# Binder substitutions against a Bacteroidales hydrolase

The target is a hydrolase from Bacteroidales.

Target sequence: MKIAVDFDGTIVEHAYPAIGKEIPFAVATLKRLQEDRHKLILWSVREGELLEEAVQWCKERGLEFYAVNRDYPEEEAEKNNHFSRKLKADLFIDDRNIGGLPDWGSIYEMVTHKLTFEDIYSGQDDDYQTSRHGNHHRSHHKKGFFARFK

Starting minibinder sequence: MSPAEEIAEELRREFPGENLRPHSRKRGDLWFISVAFYRETEYGMEILRFINFRVRRDKDGEIDIIEYRVLRIRRRR

Structure prediction before any mutation:
Amino acid sequence: MKIAVDFDGTIVEHAYPAIGKEIPFAVATLKRLQEDRHKLILWSVREGELLEEAVQWCKERGLEFYAVNRDYPEEEAEKNNHFSRKLKADLFIDDRNIGGLPDWGSIYEMVTHKLTFEDIYSGQDDDYQTSRHGNHHRSHHKKGFFARFK
Amino acid sequence: MSPAEEIAEELRREFPGENLRPHSRKRGDLWFISVAFYRETEYGMEILRFINFRVRRDKDGEIDIIEYRVLRIRRRR
């Protein structure tokens, strides 16, 4: 997939024009998504030197994007009759997406298993039974429950 | 202690020789918790697996794990 990824509030905490603290697992997860053959496009409101700083910040951590603020590396807006301001990506990861930004472990799950926010939240509806004998609730209280995560 | 830290402590007791770190986001009364099991490399953190949890606290304050998924990350090299 081509995946458009914002920088401020998505990879790092909001601190524009400075670069904020990395959101936990953001860089490691993105690097793994590239190893899984996804093409990452940085799609940021940063421009000029501020954009170059964000790109360099990522590069210093081993994260290099397929393209930056464009559909492919060679794209030039004024020289293409078909240039659009909207990026042609299969997926957009941005803290301003409706519903907000999930944690990066959940983002990895959603990308890898092709899940939506609706899929992640769907367990709320059928599992709202007030039953204290709810079997899925009891499994983690059994001795050795956490051993399954080896 | 947050639900994420409680779960991380249980996992540390179960897997004392492994590096792990929790992170979570709360949405309403639902916690989305990821625990990354990782190793340090010269290029930073390399995640070996995620364990993702969706949890609520019940009326007694106990953690109620609604769903979990293990995401094993394919080895490189």
């Amino acid at each position: 997939m081509k995946i458009a990824v914002d920088f401020d509030g998505t990879i790092v905490e909001h601190a524009y024009p400075a670069i904020g603290k990395e959101i936990p697992f953001a860089v490691a997860t993105l690097k793994r998504l590239q190893e899984d053959r996804h093409k990452l496009i940085l799609w940021s409101v940063r421009e000029g030197e501020l954009l170059e700083e964000a790109v360099q910040w990522c590069k210093e951590r081993g994260l290099e994007f397929y393209a930056v603020n464009r559909d492919y590396p060679e794209e030039e807006a004024e020289k293409n009759n078909h240039f659009s301001r909207k990026l042609k990506a299969d997926l957009f990861i941005d803290d301003r997406n409706i519903g907000g930004l999930p944690d990066w472990g959940s983002i990895y799950e959603m990308v890898t298993h092709k899940l939506t926010f609706e899929d992640i939240y769907s367990g709320q509806d059928d599992d709202y039974q007030t039953s204290r004998h709810g079997n899925h609730h009891r499994s983690h209280h059994k001795k050795g429950f956490f051993a399954r995560f080896k | 202690m947050s639900p994420a830290e409680e779960i991380a402590e249980e996992l540390r007791r179960e897997f004392p020789g492994e590096n792990l770190r929790p992170h979570s986001r709360k949405r309403g009364d639902l916690w989305f918790i990821s625990v990354a099991f990782y190793r340090e490399t010269e290029y930073g953190m390399e995640i070996l697996r995620f364990i993702n949890f969706r949890v609520r606290r019940d009326k007694d304050g106990e953690i109620d794990i609604i769903e979990y998924r293990v995401l094993r990350i394919r080895r490189r090299r």

All structures and outcomes here are computed predictions, and none has been tested by experiment.

## Candidate 1: R54M

Binder R54, on strand 3, rests against target I120. With R54M, does predicted binding rise or fall relative to the parent sequence, the best design so far?

Result: It most likely falls, so the parent sequence stays. M54 finds no lasting partner. Methionine may lack the reach or polar tip that suits this spot.

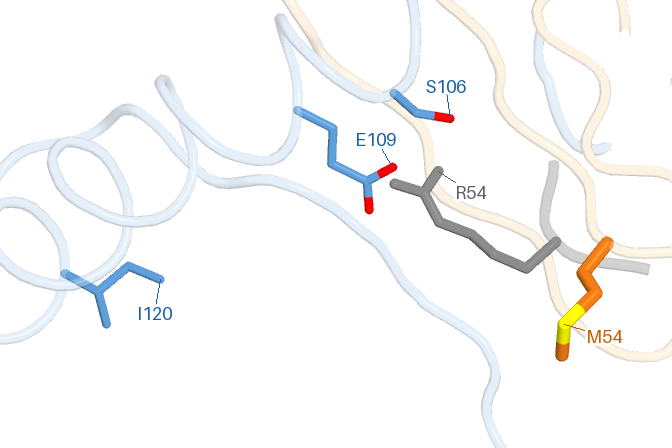
R54M near target S106, E109 and I120, with the old side chain gray, the new one orange and target residues blue. In every panel, a dashed line is a polar contact in that particular model; the text follows the consensus of the predictions, so the two can differ.

## Candidate 2: E10M + H23K + D58E

Binder E10 (helix 1) touches target F146, and binder H23 (strand 1) touches target P24 and F25. Binder D58 (strand 3) has no regular partner. Could these substitutions cost the binder some of its predicted grip?

Result: Yes, the predicted grip loosens greatly, and the candidate is dropped. The binder can no longer be placed reliably. Losing histidine's flat ring beside target F25 might matter, but no substitution is tested alone.

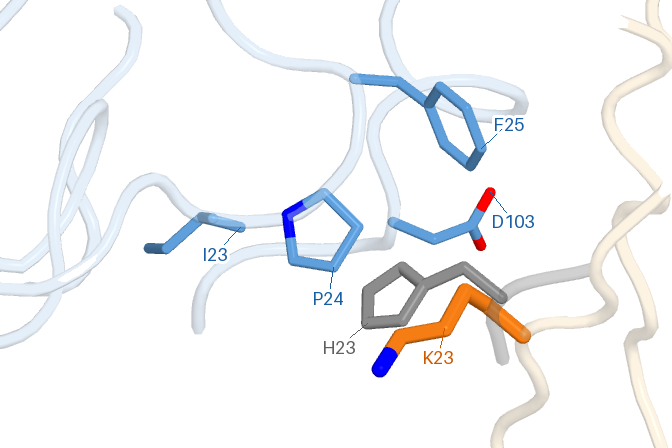
H23K with target I23, P24, F25 and D103.

## Candidate 3: I66V

Binder I66, on strand 4, makes no consistent target contact. If we introduce I66V, should we expect improvement?

Result: No, expect no meaningful change, so I66 stays. V66 only grazes target T130, S131 and R132, while binder E67 and R69 pick up target Y128. One methyl group probably matters little at such a loose contact.

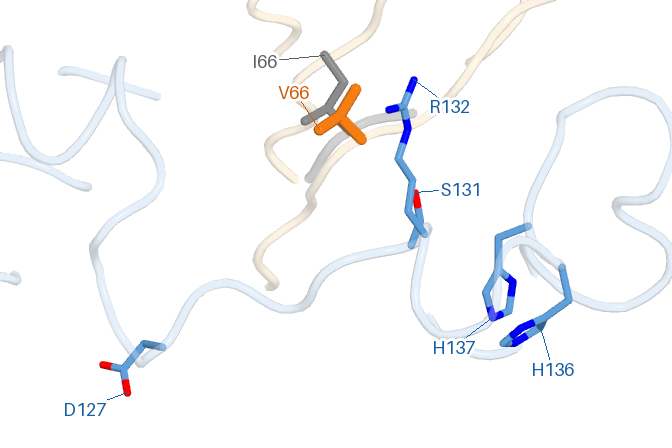
I66V with target D127, S131, R132, H136 and H137.

## Candidate 4: L71K

Binder L71, on strand 4, lies against Y108 and E109 of a target helix. Does predicted binding get better or worse with L71K?

Result: Much worse, by prediction, and L71 is kept. No dependable binding arrangement emerges. Although lysine could in principle pair with target E109, the site probably needs leucine's nonpolar bulk against the tyrosine ring.

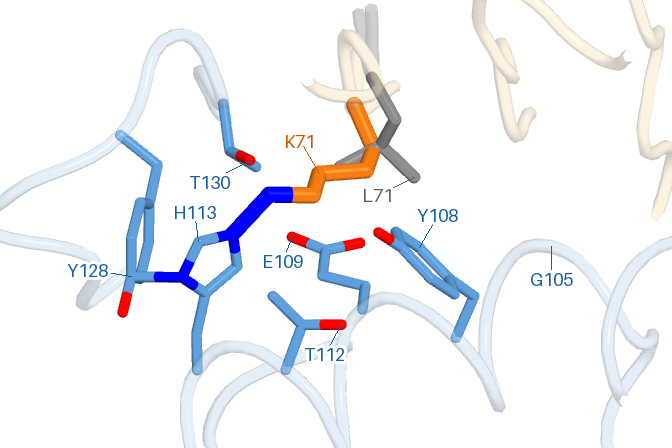
L71K with target G105, Y108, E109 and their neighbors.

## Candidate 5: E14L

Binder E14, in helix 1, contacts target F146 and A147. Could E14L weaken the binder's modelled hold?

Result: Yes, the modelled hold weakens sharply, so E14 remains. The binder's position becomes uncertain. Leucine looks a natural match for these nonpolar neighbors, and the contacts do not explain the decline.

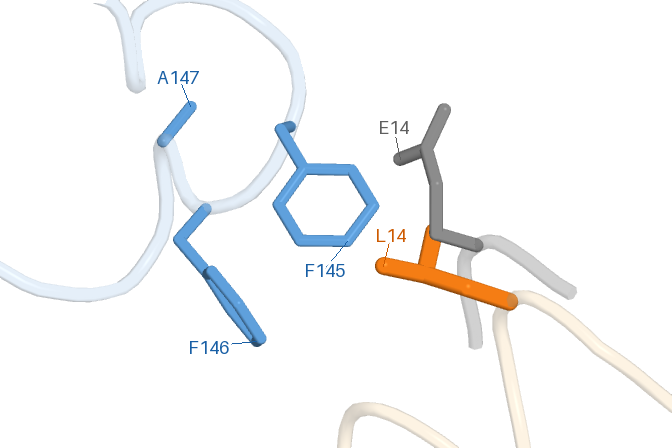
E14L with target F145, F146 and A147.

## Candidate 6: V70I

Binder V70, on strand 4, sits against target F149. Should we expect V70I to improve the binder?

Result: No, predicted binding is about the same, and V70 stays. I70 meets the same ring, suggesting that either branched, nonpolar side chain serves.

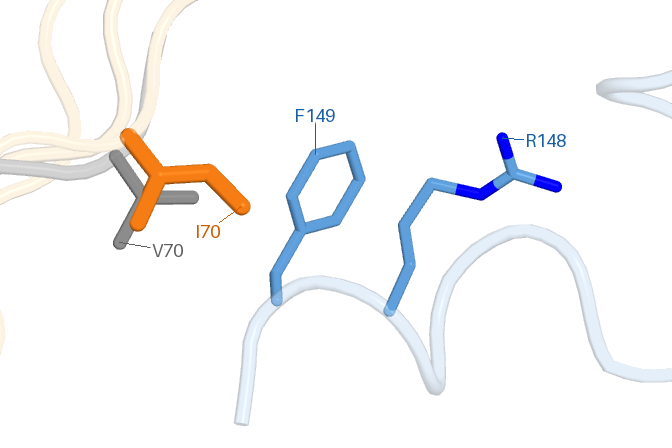
V70I with target R148 and F149.

## Candidate 7: Y43N + R56G + D60E

The backbone of binder loop residue Y43 hydrogen-bonds to target K31. Binder R56 (strand 3) and D60 (a loop) have no stable partners. Is this combination predicted to bind more tightly or more weakly?

Result: More weakly, by prediction, so it is set aside. N43 keeps the backbone bond, and G56 and E60 stay uninvolved. Some contacts appear elsewhere, but binder R54 loses target I120. Glycine may loosen the strand carrying R54, though its effect is not isolated.

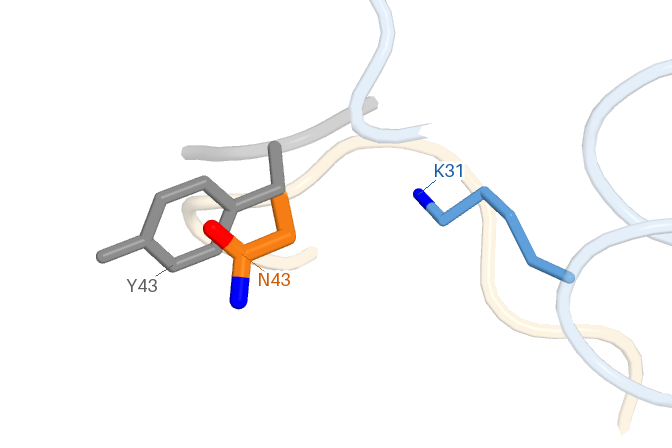
Y43N with target K31.

## Candidate 8: P22A

Binder P22, on strand 1, only brushes target F25. Could P22A cost the binder some of its predicted grip?

Result: No, the predicted grip tightens, and this becomes the parent sequence. A22 touches target F25 just as lightly, and binder R21 loses target P24, so contacts do not explain the gain. Alanine restores the backbone NH that proline lacks, which may suit the strand.

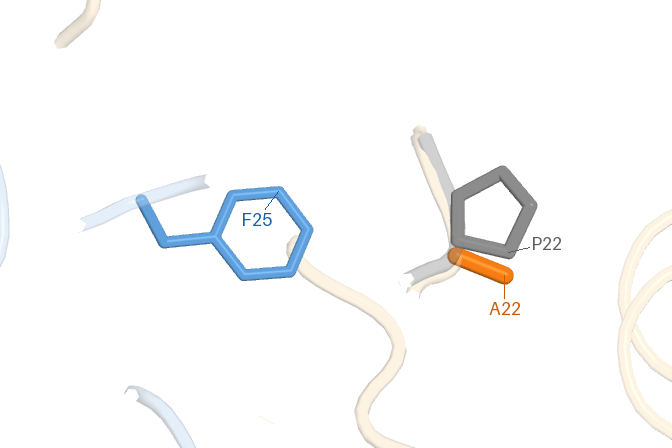
P22A with target F25.

## Candidate 9: I33V + F53L + E67R

Binder I33 (strand 2) has no persistent target contact, F53 (strand 3) meets target F149, and E67 (strand 4) grazes target G123. If we introduce all three substitutions, should we expect improvement?

Result: Yes, improvement is expected, and all three carry forward. V33 remains uninvolved, L53 keeps target F149, and R67 reaches target G123, Y128 and T130. Binder R54 also gains a hydrogen bond to the backbone of target Y121. Arginine may suit this acidic target loop, but this comparison cannot divide the credit.

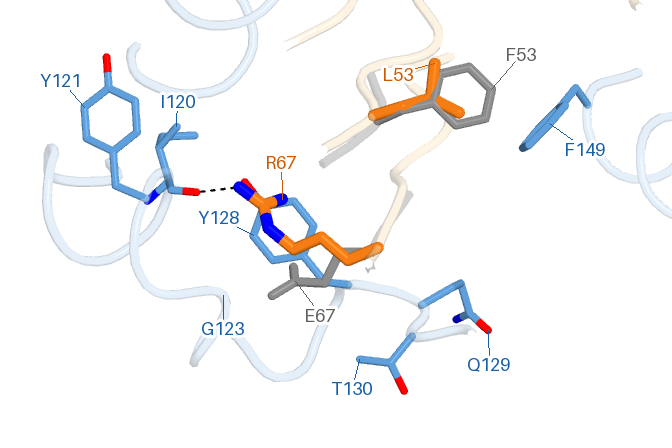
E67R and F53L with target G123, Y128, T130, F149 and nearby residues.

## Candidate 10: R76S

Binder R76, in the terminal loop, touches target E35 and hydrogen-bonds to its backbone. Is computed binding stronger or weaker with R76S?

Result: Most likely neither, so the parent sequence is unchanged. S76 gives up those contacts and merely skims target R32. This interaction near the chain end apparently contributes little.

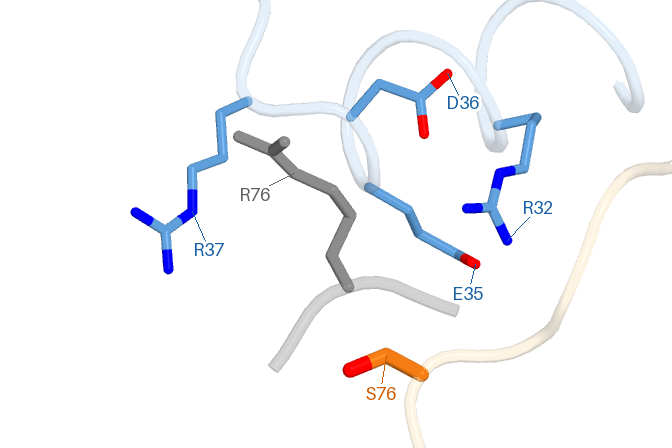
R76S with target R32, E35, D36 and R37.

## Candidate 11: R67E

Binder R67 lies along target G123, Y128 and T130. Could restoring glutamate with R67E loosen the modelled grip?

Result: Yes, the predicted grip loosens, and R67 is retained. E67 holds no target contact, and binder R27 and R54 lose their hydrogen bonds to target Y121. This reversal isolates a benefit of arginine, plausibly because glutamate is shorter and shares the charge of the target loop's aspartates.

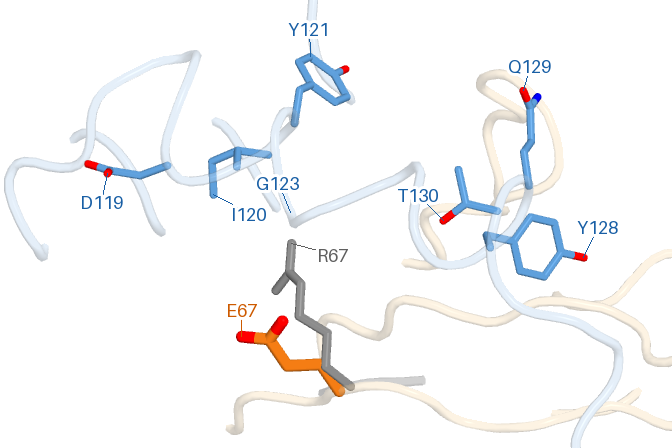
R67E with target Y121, G123, Y128, T130 and neighboring residues.

## Candidate 12: E62F + R67E + Y68F

On binder strand 4, E62 brushes target R138 and H141, while R67 contacts target G123, Y128 and T130. Binder Y68 touches target Q129, R148 and F149, with hydrogen bonds to the first two. Should we expect these substitutions to help?

Result: No, expect a steep decline, and none is kept. F62 meets target H141, and E67 forms a salt bridge with target R132. F68 touches target F145, R148 and F149 but loses both hydrogen bonds. R67E, unfavorable alone, probably contributes, while the other two cannot be judged separately.

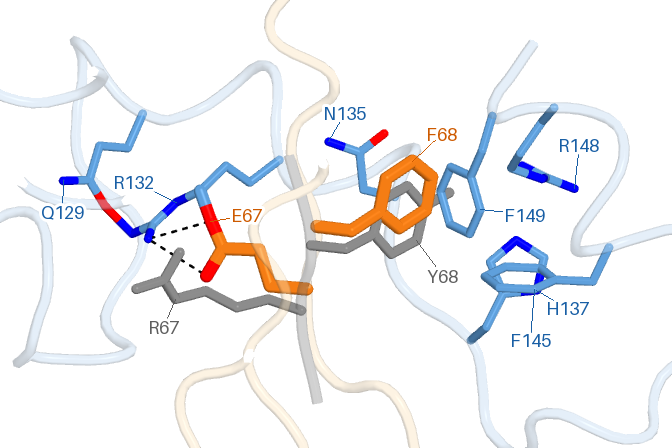
Y68F and R67E with target Q129, R132, F145, R148 and F149 among the residues shown.

## Candidate 13: R27H + Y68K + R74P

Binder R27 (strand 1) hydrogen-bonds to target Y121 and the G99 backbone. Binder Y68 engages target Q129, R148 and F149, and the backbone of binder loop residue R74 bonds to target R32. Does predicted binding improve or decline with these substitutions?

Result: Most likely neither, so the parent sequence stays. H27 loses its contacts, while P74 preserves the backbone bond. K68 keeps target F149 and bonds through its backbone to target D125, but sits near the like charge of target R148. Binder R67 gains a salt bridge with target E109. Gains and losses may cancel.

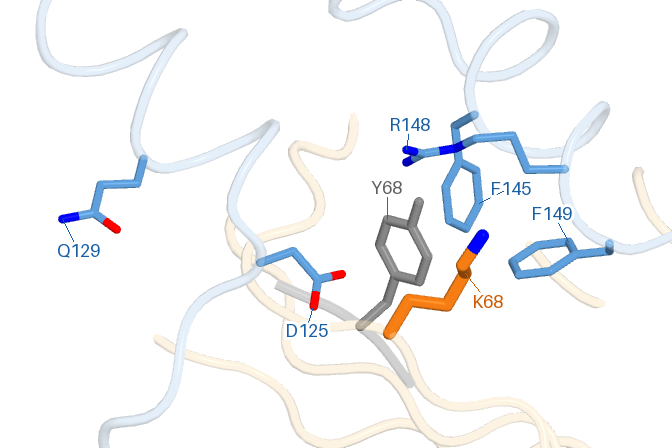
Y68K with target D125, Q129, F145, R148 and F149.

## Candidate 14: F15L + R49I + R75A

Binder loop residue F15 touches target A147, F149 and K150. Binder R49 (strand 3) contacts target K150 and hydrogen-bonds to the F149 backbone, while binder R75, in the terminal loop, grazes target R32. Could this trio cost some predicted grip?

Result: No, the modelled grip stays much as before, and the substitutions are not adopted. L15 retains only target F149, and I49 and A75 have no steady partners. The binder shifts and gains other contacts, including its I7 against target F146, which may compensate.

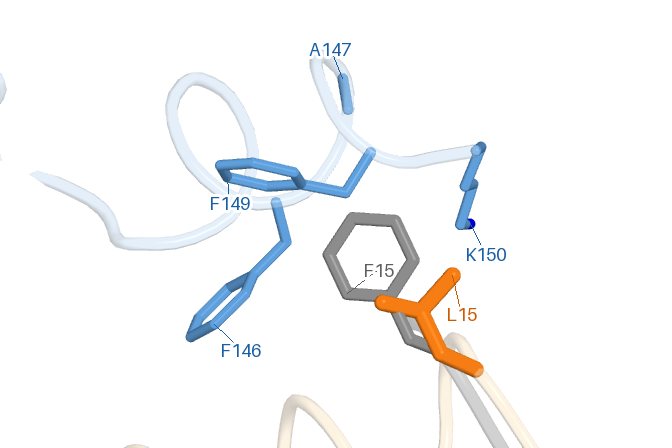
F15L with target F146, A147, F149 and K150.

## Candidate 15: R25Y + R49Y + R72K

Binder R25 (strand 1), R49 (strand 3) and R72 (strand 4) hydrogen-bond to the target backbone at L101, F149 and K150, respectively. If we replace all three, should we expect improvement?

Result: No, a large decline is predicted, so the parent sequence stands. Y25 touches target D103 and hydrogen-bonds to target Y121, but Y49 and K72 disengage. Binder L11 and L53 also lose target F149. Reduced contact with the target's tail is a plausible cause, though no single substitution can be blamed.

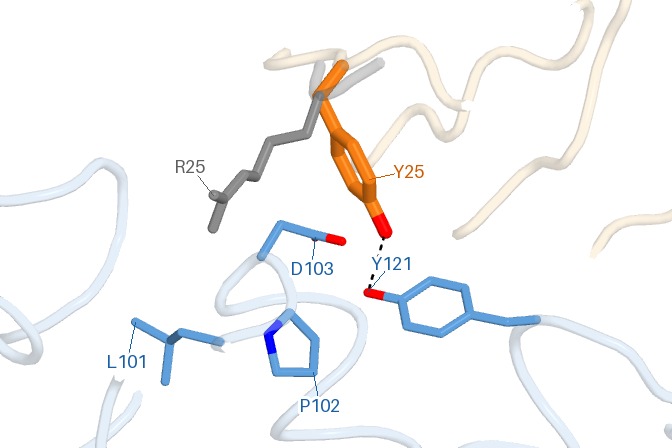
R25Y with target L101, P102, D103 and Y121.

## Candidate 16: R25K

Binder R25 donates a hydrogen bond to the backbone of target L101. Which way does predicted binding move with R25K?

Result: It most likely improves, giving a new parent sequence. K25 keeps that bond and adds contact with target D103, although binder D64 loses its salt bridge to target R132. Lysine's smaller charged tip may fit better beside the aspartate.

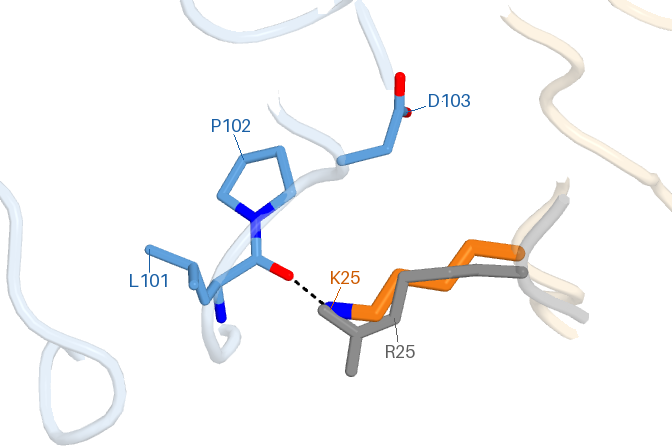
R25K with target L101, P102 and D103.

## Candidate 17: I66L + Y68K + I73L

Binder I66 lightly touches target T130 and S131, and binder Y68 contacts target Q129, F145, R148 and F149. Binder loop residue I73 rests against target R32 and Y108. Could these substitutions weaken the binder's modelled grip?

Result: No, the predicted grip tightens, and all three are kept. The binder shifts, with L66 against target D125 and the backbones of L66 and K68 bonding to target D126. K68 retains target F149, while L73 keeps its partners and adds a backbone bond to target R32. Strand 4 may now fit the acidic loop better, but no substitution earns individual credit; Y68K also appeared in a neutral combination.

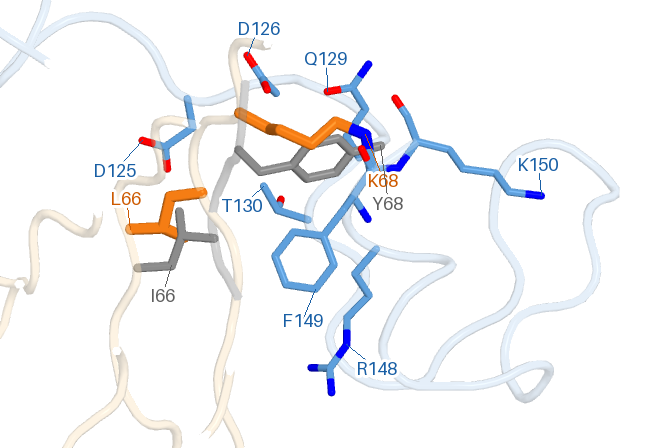
Y68K and I66L with target D125, D126, F149 and surrounding residues.

## What the predictions favor

The best design is candidate 17, which carries P22A + R25K + I33V + F53L + I66L + E67R + Y68K + I73L. It is predicted to bind far better than the starting design, with a confidently modelled interface.

Final sequence: MSPAEEIAEELRREFPGENLRAHSKKRGDLWFVSVAFYRETEYGMEILRFINLRVRRDKDGEIDILRKRVLRLRRRR

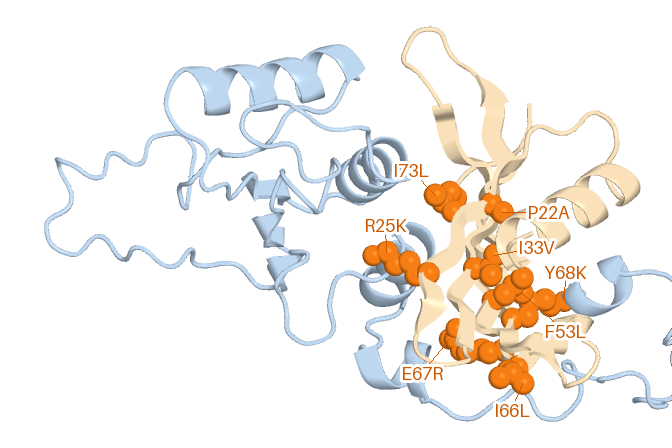
The final complex, with the target pale blue, the binder pale orange and side chains that differ from the start as orange spheres.

The predictions favor covering the target's aromatic residues with nonpolar surface. Binder H23, A36, I47 and F50 gather around target F25, and binder F32 meets target I120 and Y121. Binder F50, L71 and L73 cover target Y108, while binder I7, L11, L53 and I65 surround target F149. Of these binder positions, only 71 is tested alone, and it strongly prefers leucine to lysine.

Near the target's acidic residues, the predictions favor long, positive side chains. Binder K25 sits beside target D103, and binder R54, R67 and R69 form salt bridges with target D125, E109 and D126, respectively. Single substitutions support the choices at 25, 54 and 67. Hydrogen bonds from binder S34 to target D103, from binder N52 to target G105 and E109, and from the backbone of strand 4 to target D126 complete this polar region.

Binder position 22 favors alanine over proline, while I66V, V70I and R76S each make little predicted difference. The predictions argue against lysine at binder position 71, leucine at 14, methionine at 54 and glutamate at 67.